The starting design is a nanobody directed at a bacterial YciI family protein. Its residues are numbered sequentially along the chain, as are the target's. All structures are computed, and so is every judgement that a mutation strengthens, weakens or preserves binding; nothing is measured.

Target sequence: MSRHFLLFYDAAPSYLERRAAHREEHLERAWAAHRRGELVLGGALAEPVDGAVLLFRADGPQVVEEFARKDPYVINGLVTRWRVREWTTVVGETSATPVYPGRPASGDAKRH

Starting nanobody sequence: EVQLVESGGGLVQAGGSLRLSCVASGISLGNSLLAWYRQPPGNERDWVATIKDDKTYYADSVKGRFTVSRDNAKNTLYLQMNSLEPEDTATYYCWDGDEQIWGQGTLVTVSS

In silico complex, binder last:
């Protein structure tokens, strides 16, 4: 059973200036994780570009933590902080635990 | 309590050398993802150097002048700074990327 996790990056002030040197390796790793079915979406925040959010599908946070630890953006100081949080997704075709309006509350819909 | 404590900062003439230490307590540095950052007066925190496993990484501005290393027996991360320049004046922080913690910082002032 796959769950959703958000990986949050806080970007260093020099992120935009320095990412070109590491971006190819970062993108290669990200697309490989995507092909394995782990990374669903990833991208930088805008206005300002001060962070990124990556959505993972995994059975636990460990694969996400390892992605961050081995990321050239983290290793080379383009990212100064990273956090992993589980995201209980309930809306959308790809949500992990979809909850629809008007359905009986046989499960704990308030937790999702 | 988990702590990182930097020491070894001070006032030094341009062209001089300093060695900074970062002693961990409550955790083992082991083969952690470890880094040095610096914050120049009135500026944001910038990445300086990273050590992960036995591999080291450096910002372009310090490459060839600074060396990061670790002594697992002493649970200590080091930054050897040679050929210091006035632009190296900053508060230097150590960072444990696995635990996501920072030290309190040690001030380095390089006079011309």
């Amino acid at each position: 059973m796959s769950r959703h996790f958000l990986l949050f990056y806080d970007a260093a002030p020099s992120y935009l200036e320095r990412r070109a040197a590491h971006r190819e390796e970062h993108l290669e790793r990200a697309w490989a994780a995507h092909r394995r079915g782990e990374l669903v979406l990833g991208g930088a925040l805008a206005e300002p570009v001060d962070g990124a959010v990556l959505l993972f599908r995994a059975d636990g946070p460990q694969v996400v933590e390892e992605f961050a630890r081995k990321d050239p953006y983290v290793i080379n100081g383009l990212v100064t902080r990273w956090r992993v949080r589980e995201w209980t997704t309930v809306v959308g075709e790809t949500s992990a635990t979809p909850v629809y309006p008007g359905r009986p509350a046989s499960g704990d819909a308030k937790r999702h | 309590e988990v702590q990182l404590v930097e020491s070894g900062g001070g006032l030094v003439q341009a062209g001089g050398s300093l060695r900074l230490s970062c002693v961990a307590s409550g955790i083992s540095l082991g083969n952690s993802l470890l880094a040095w950052y610096r914050q120049p007066p009135g500026n944001e925190r910038d990445w300086v150097a990273t050590i992960k496993d036995d591999k080291t990484y450096y910002a372009d501005s310090v490459k060839g002048r600074f060396t990061v290393s670790r002594d697992n027996a002493k649970n200590t991360l080091y930054l050897q700074m040679n050929s210091l320049e006035p632009e190296d004046t900053a508060t230097y922080y150590c960072w444990d990327g696995d635990e996501q913690i920072w030290g309190q910082g040690t001030l380095v002032t390089v006079s011309s």

The nanobody covers a helical stretch of the target and a neighbouring strand. Its L33 (CDR1) and T50, K52 and Y57 (CDR2) gather around target I75. From CDR3, D98 forms a salt bridge with target R69, and Q100 lies against target W82. The framework also takes part: Y37 meets target T80, E44 meets target P13, and W47 rests on target R18, N76 and G77. All mutations are in the nanobody, and each variant is compared with the working design, the best one up to that point.

## Variant 1: T50V/D98Q

T50 touches target I75 and hydrogen-bonds to its backbone, while D98 pairs with target R69. T50V/D98Q seems, in the prediction, to diminish affinity greatly. The variant cannot be placed reliably on the target. Valine lacks the hydroxyl and glutamine the charge, so losing these polar interactions together is a plausible cause.

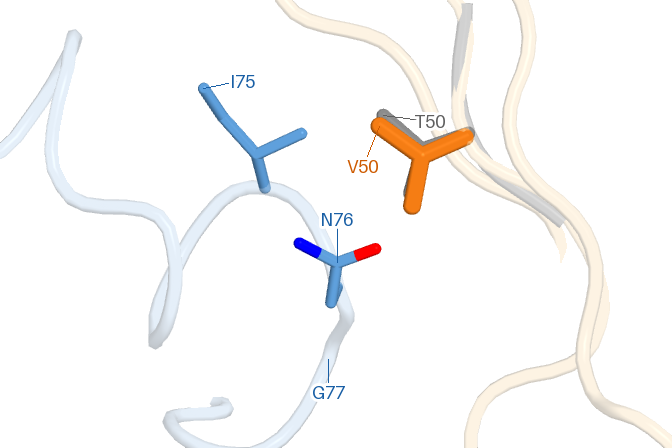
T50V is overlaid on the earlier design's pose near target I75, N76 and G77, with the old side chain gray, the new one orange and target residues blue. Each close-up shows one of several predicted models, with close polar atoms joined by dashes; the text follows the consensus of the predictions, so the two can differ.

## Variant 2: T50G/K52L

T50 and K52 both contact target I75. The T50G/K52L variant is predicted to bind more tightly and becomes the working design. G50 makes no lasting contact, L52 stays against I75, and nanobody L33 now also reaches target V74. Leucine may suit a nonpolar patch flanked by target R69 and K70 better than a positively charged lysine does, although the two mutations are not separated.

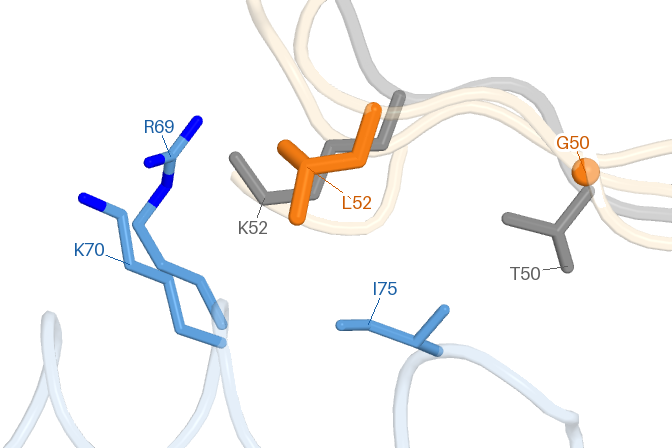
K52L and T50G are shown with target R69, K70 and I75.

## Variant 3: G97P/D98A

In CDR3, G97 grazes target W82, and D98 lies along target R69 in a salt bridge. Should G97P/D98A be made, recognition of the target is expected to deteriorate sharply. No dependable binding mode emerges. Alanine cannot pair with arginine, and proline may restrict a loop that relies on the flexibility of glycine.

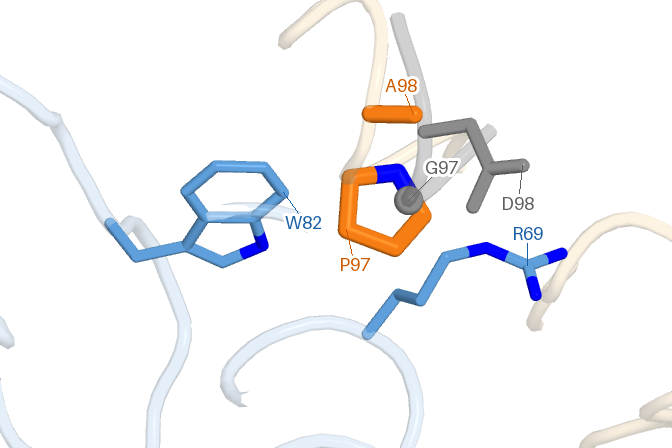
D98A and G97P are overlaid on the earlier design's pose beside target R69 and W82.

## Variant 4: L33I/L52V/G97Y

L33 contacts target V74 and I75, L52 contacts I75, and G97 sits at the edge of target W82. If L33I/L52V/G97Y is introduced, the computed verdict is severe impairment. The placement of the nanobody is uncertain. Isoleucine and valine branch closer to the backbone than leucine and may fit differently, while tyrosine adds considerable bulk.

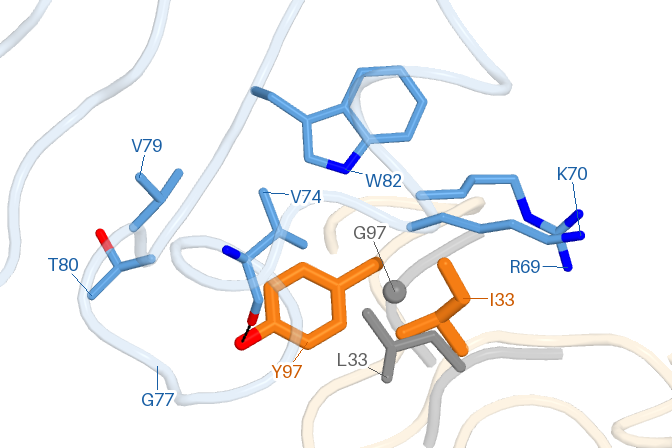
L33I and G97Y are shown with target R69, K70, V74, I75's neighbour G77, V79, T80 and W82.

## Variant 5: L33A/Q100K

L33 covers target V74 and I75, and Q100 both touches target W82 and hydrogen-bonds to its backbone. L33A/Q100K makes the modelled nanobody bind much worse. The complex is too uncertain for contacts to be assigned. Alanine gives up nonpolar surface, and lysine may be unwelcome near target R81.

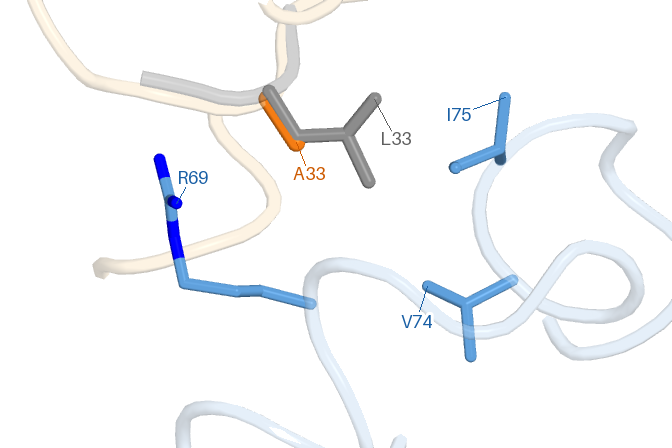
L33A is overlaid on the earlier design's pose near target R69, V74 and I75.

## Variant 6: L33H/D98Y

This variant replaces the leucine against target V74 and I75 and the aspartate paired with target R69. The L33H/D98Y substitutions strongly reduce predicted affinity. H33 keeps the leucine's contacts and adds a hydrogen bond to the I75 backbone, whereas Y98 lies against R69 without a salt bridge. The new bond apparently fails to offset the lost charge pair, the more polar side chain at 33, or both.

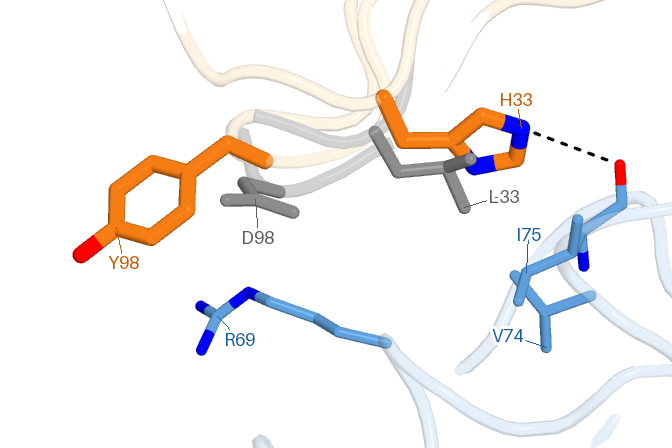
L33H and D98Y are shown with target R69, V74 and I75.

## Variant 7: S32G/L33Y/D98Y

S32 brushes target R69, D98 pairs with it, and L33 meets target V74 and I75. S32G/L33Y/D98Y seems to diminish computed affinity greatly. No trustworthy arrangement of the complex results. The salt bridge is again impossible, and a tyrosine at 33 may be too large for its site.

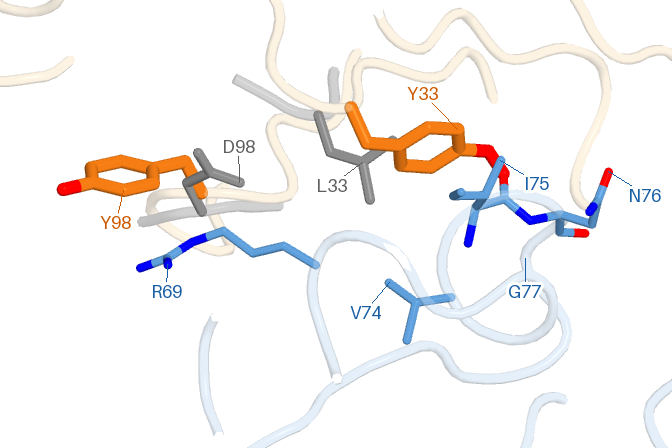
L33Y and D98Y are shown with target R69, V74, I75, N76 and G77.

## Variant 8: L33I/L52I/D98N

Both leucines contact target I75, with L33 also on V74, and D98 supplies the charge opposite target R69. The L33I/L52I/D98N variant is predicted to bind far less tightly than the working design. Its position on the target is unresolved. Each mutation roughly preserves size, which suggests that branching or charge matters more than volume here.

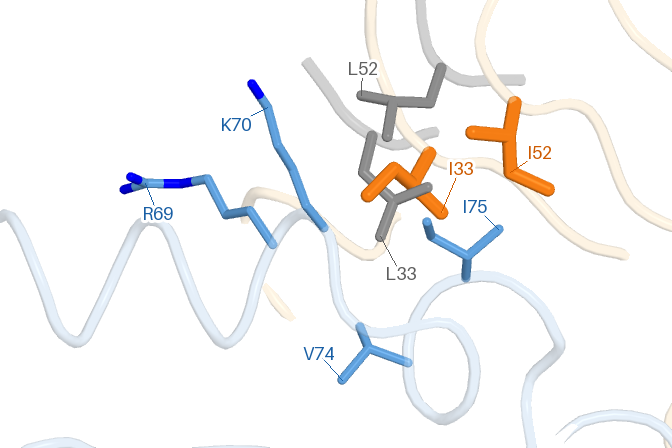
L33I and L52I are shown with target R69, K70, V74 and I75.

## Variant 9: N31H/G97R

N31 hydrogen-bonds through its backbone to target R69, and G97 lightly touches target W82. Should N31H/G97R be made, modelled recognition deteriorates markedly. The nanobody finds no well-defined seat. Arginine brings bulk and positive charge close to R69, a likely liability, though histidine could also disturb CDR1.

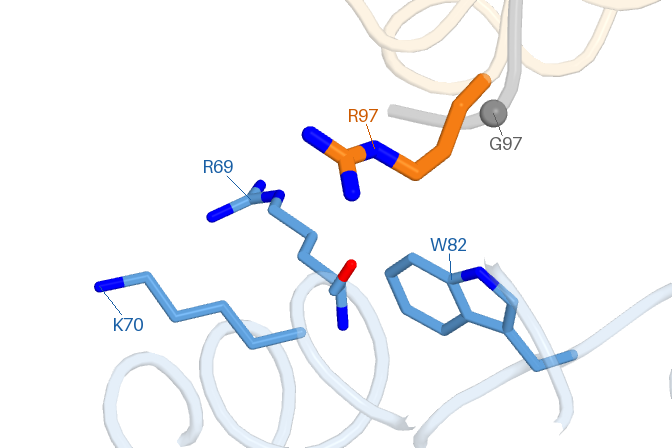
G97R is shown with target R69, K70 and W82.

## Variant 10: L52V/D53N

L52 rests against target I75, while D53 has no persistent partner on the target. If L52V/D53N is introduced, the expected result is a large impairment. No reliable complex is obtained. Valine may be too short to fill the space beside I75, and asparagine removes a negative charge facing a positive part of the target.

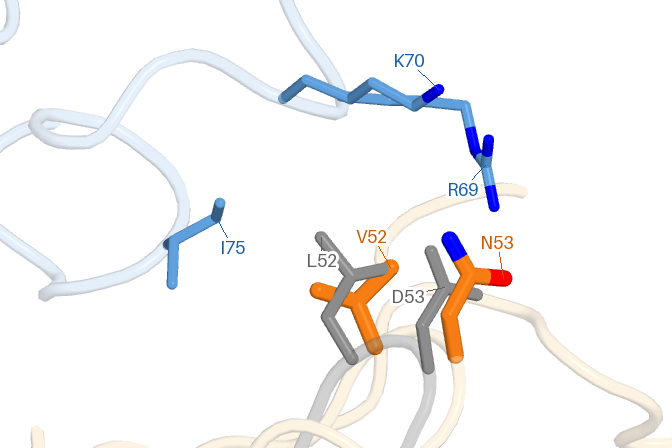
L52V and D53N are shown with target R69, K70 and I75.

## Variant 11: L52N/G97M/D98E

L52 contacts target I75, G97 skims target W82, and D98 pairs with target R69. L52N/G97M/D98E makes predicted binding worse. E98 keeps the salt bridge and M97 lies against R69 and W82. Framework D46 also gains contact with target P13 and hydrogen bonds to target S14. N52, however, only grazes I75, and that loss of nonpolar contact may outweigh the additions.

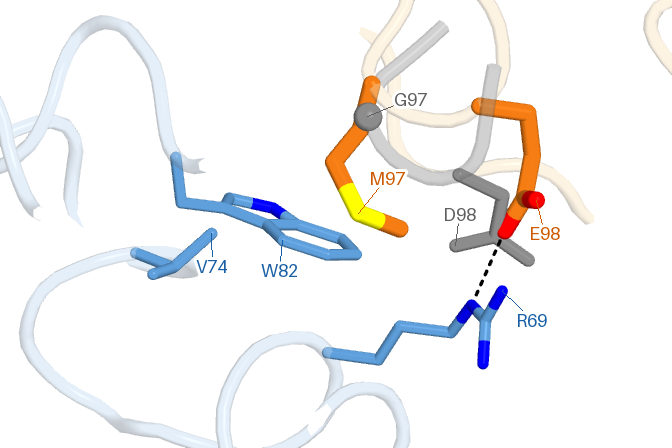
G97M and D98E are shown with target R69, V74 and W82.

## Variant 12: S32A/G50T/D54G

S32 has only marginal contact with target R69, and neither G50 nor D54 consistently touches the target. The S32A/G50T/D54G substitutions enhance predicted affinity, and this variant becomes the working design.

The restored T50 again touches target I75 and hydrogen-bonds to its backbone. A32 remains marginal, and G54 stays clear of the target. Nearby, L33 shifts from target V74 and I75 to R69, L52 also reaches R69, and D53 forms a salt bridge with target K70. The recovered hydrogen bond may help, and glycine may let CDR2 settle closer, but no mutation can be credited alone. The return of threonine also hints that the gain in variant 2 came from K52L.

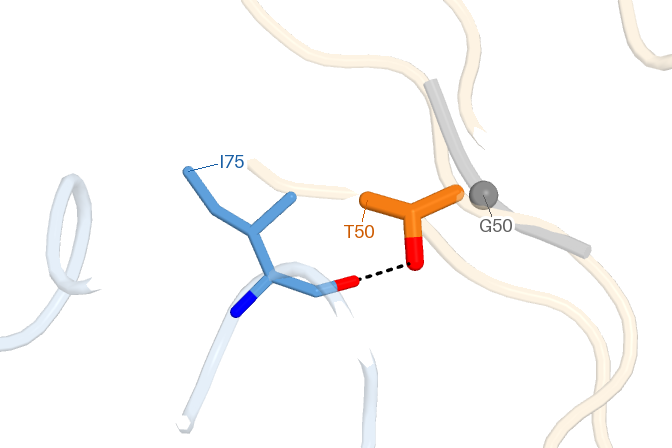
G50T is shown with target I75.

## Variant 13: N31S/T50Q/Y57R

The backbone of N31 bonds to target R69, T50 bonds to the backbone of target I75, and Y57 lies against I75. N31S/T50Q/Y57R seems to diminish modelled affinity drastically. The binding mode is indeterminate. Glutamine may be too long to reproduce the threonine's bond, and arginine puts a charge where an aromatic ring covered a nonpolar side chain.

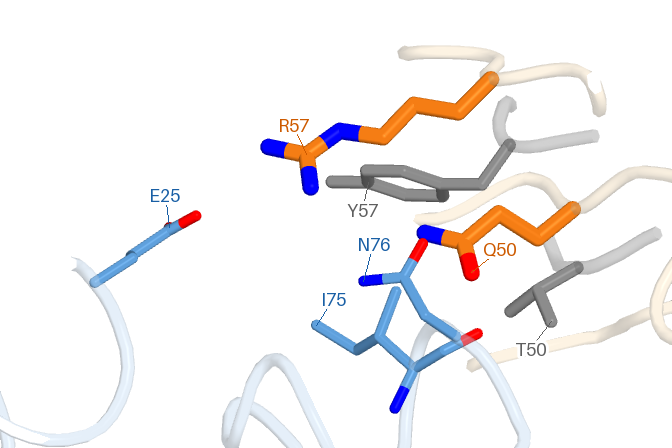
T50Q and Y57R are shown with target E25, I75 and N76.

## Variant 14: A32T/E99Y

A32 just reaches target R69, and E99 makes no regular contact. The A32T/E99Y variant is predicted to bind less tightly than the working design. The new residues engage the target no more than the old ones, but nanobody G97 loses a backbone hydrogen bond to target W82. The effect is probably indirect, through a shift in CDR3 or the loss of negative charge.

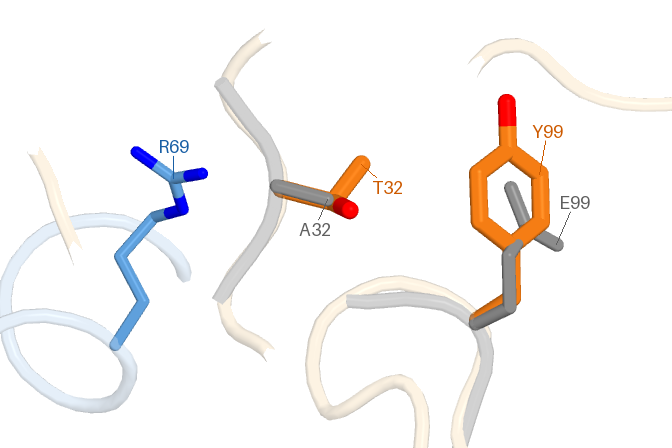
A32T and E99Y are shown with target R69.

## Variant 15: A32L/Y57F/D98T

A32 is at the fringe of target R69, Y57 contacts target I75, and D98 is paired with R69. Should A32L/Y57F/D98T be made, recognition is expected to deteriorate. F57 preserves the I75 contact, L32 stays off the target, and T98 touches R69 without pairing with it. L52 also loses R69, and D53 loses its salt bridge to target K70. The weakened hold on these basic residues is the likeliest explanation.

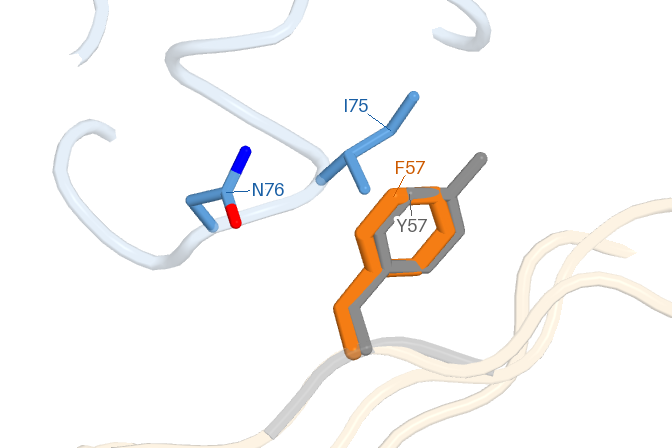
Y57F is shown with target I75 and N76.

## Variant 16: L33F/L52V/D53E

L33 lies against target R69, L52 spans target R69, K70 and I75, and D53 pairs with K70. If L33F/L52V/D53E is introduced, the computed verdict is heavy impairment. F33 reaches R69, V74 and I75, but V52 retains only a slight touch on R69. E53 pairs with R69 instead of K70 and approaches the like-charged target E66, and G97 loses its bond to target W82. The extra aromatic contact apparently cannot compensate for these disruptions.

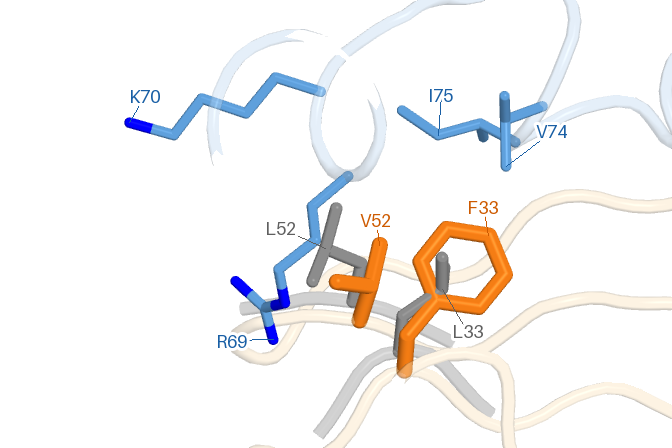
L33F and L52V are shown with target R69, K70, V74 and I75.

## Variant 17: W95Y/G97T/Q100V

W95 lightly contacts target V74 and T80. G97 and Q100 both hydrogen-bond to target W82, and Q100 also lies against R81 and W82. W95Y/G97T/Q100V makes the nanobody bind worse in the prediction. Y95 gains a hydrogen bond to the T80 backbone, but T97 only brushes V74, T80 and W82, and V100 keeps just R81. Giving up the bonds to W82 probably costs more than the new bond returns.

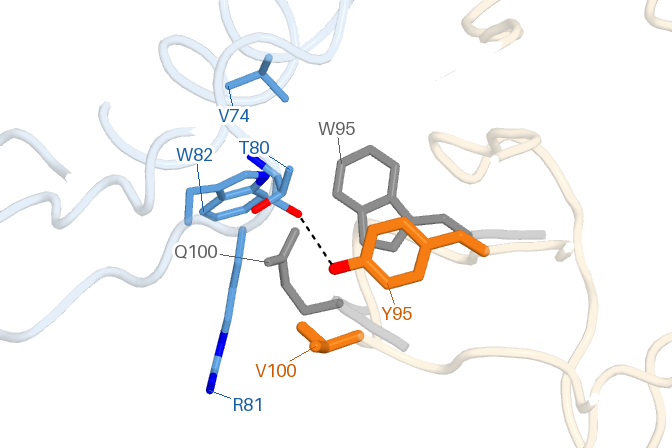
Q100V and W95Y are shown with target V74, T80, R81 and W82.

## Variant 18: L52E/D53E

L52 contacts target R69, K70 and I75, and D53 forms a salt bridge with K70. The L52E/D53E substitutions reduce predicted affinity. Both glutamates pair with K70, but position 52 no longer reaches R69 or I75, and framework W47 loses target R18. Additional charge pairing at one lysine seems a poor exchange for the leucine's broad nonpolar contact.

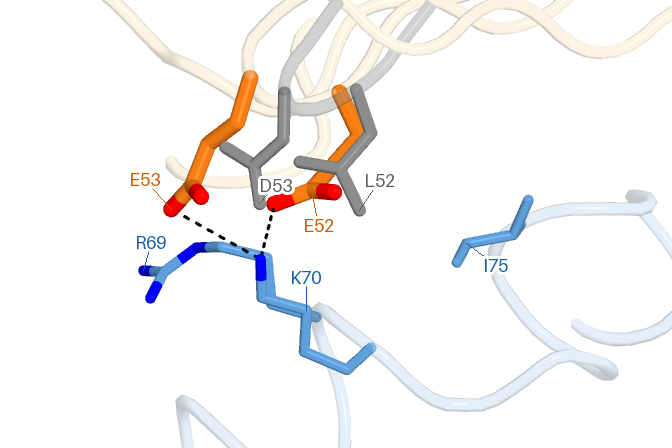
L52E and D53E are shown with target R69, K70 and I75.

## Variant 19: T50V/D98N

T50 is hydrogen-bonded to the backbone of target I75, and D98 is paired with target R69. T50V/D98N seems to diminish computed affinity greatly. As in variant 1, the nanobody cannot be positioned with confidence. Both replacements preserve shape, which points to the missing hydroxyl or charge. Since glycine was tolerated at 50, the charge is the stronger suspect.

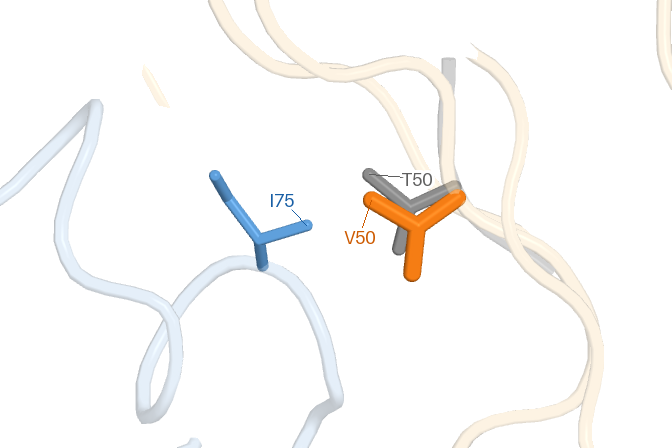
T50V is overlaid on the earlier design's pose beside target I75.

## The final design

The best design overall is variant 12, which differs from the start by S32A/K52L/D54G. It is predicted to bind far better than the starting nanobody, and its interface is modelled with confidence.

Final nanobody sequence: EVQLVESGGGLVQAGGSLRLSCVASGISLGNALLAWYRQPPGNERDWVATILDGKTYYADSVKGRFTVSRDNAKNTLYLQMNSLEPEDTATYYCWDGDEQIWGQGTLVTVSS

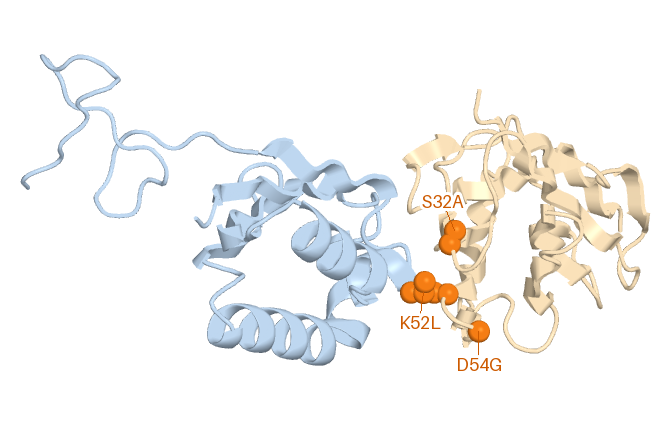
The whole final complex is shown with the target in pale blue, the nanobody in pale orange and the side chains that differ from the start as orange spheres.

The predictions favor a binder that covers target I75 with largely nonpolar side chains and meets target R69 and K70 with acidic ones. On the nanobody, this means leucine at 52, a ring at 57, threonine at 50 to bond with the I75 backbone, and leucine at 33 against R69. Aspartates at 98 and 53 pair with R69 and K70, respectively, and the backbone of N31 also bonds to R69. Along the target strand, glycine at 97 and glutamine at 100 hydrogen-bond to W82. Framework Y37, E44 and W47 complete the interface but were never varied.

The predictions disfavor replacing D98 or L33, giving position 97 a side chain, and exchanging L52 for a polar or beta-branched residue, since every variant with such a change fares worse. Extra contacts do not rescue variants that give up existing ones. Because mutations were always made in combination, these preferences are inferences from recurring patterns, and the contribution of any single residue remains uncertain.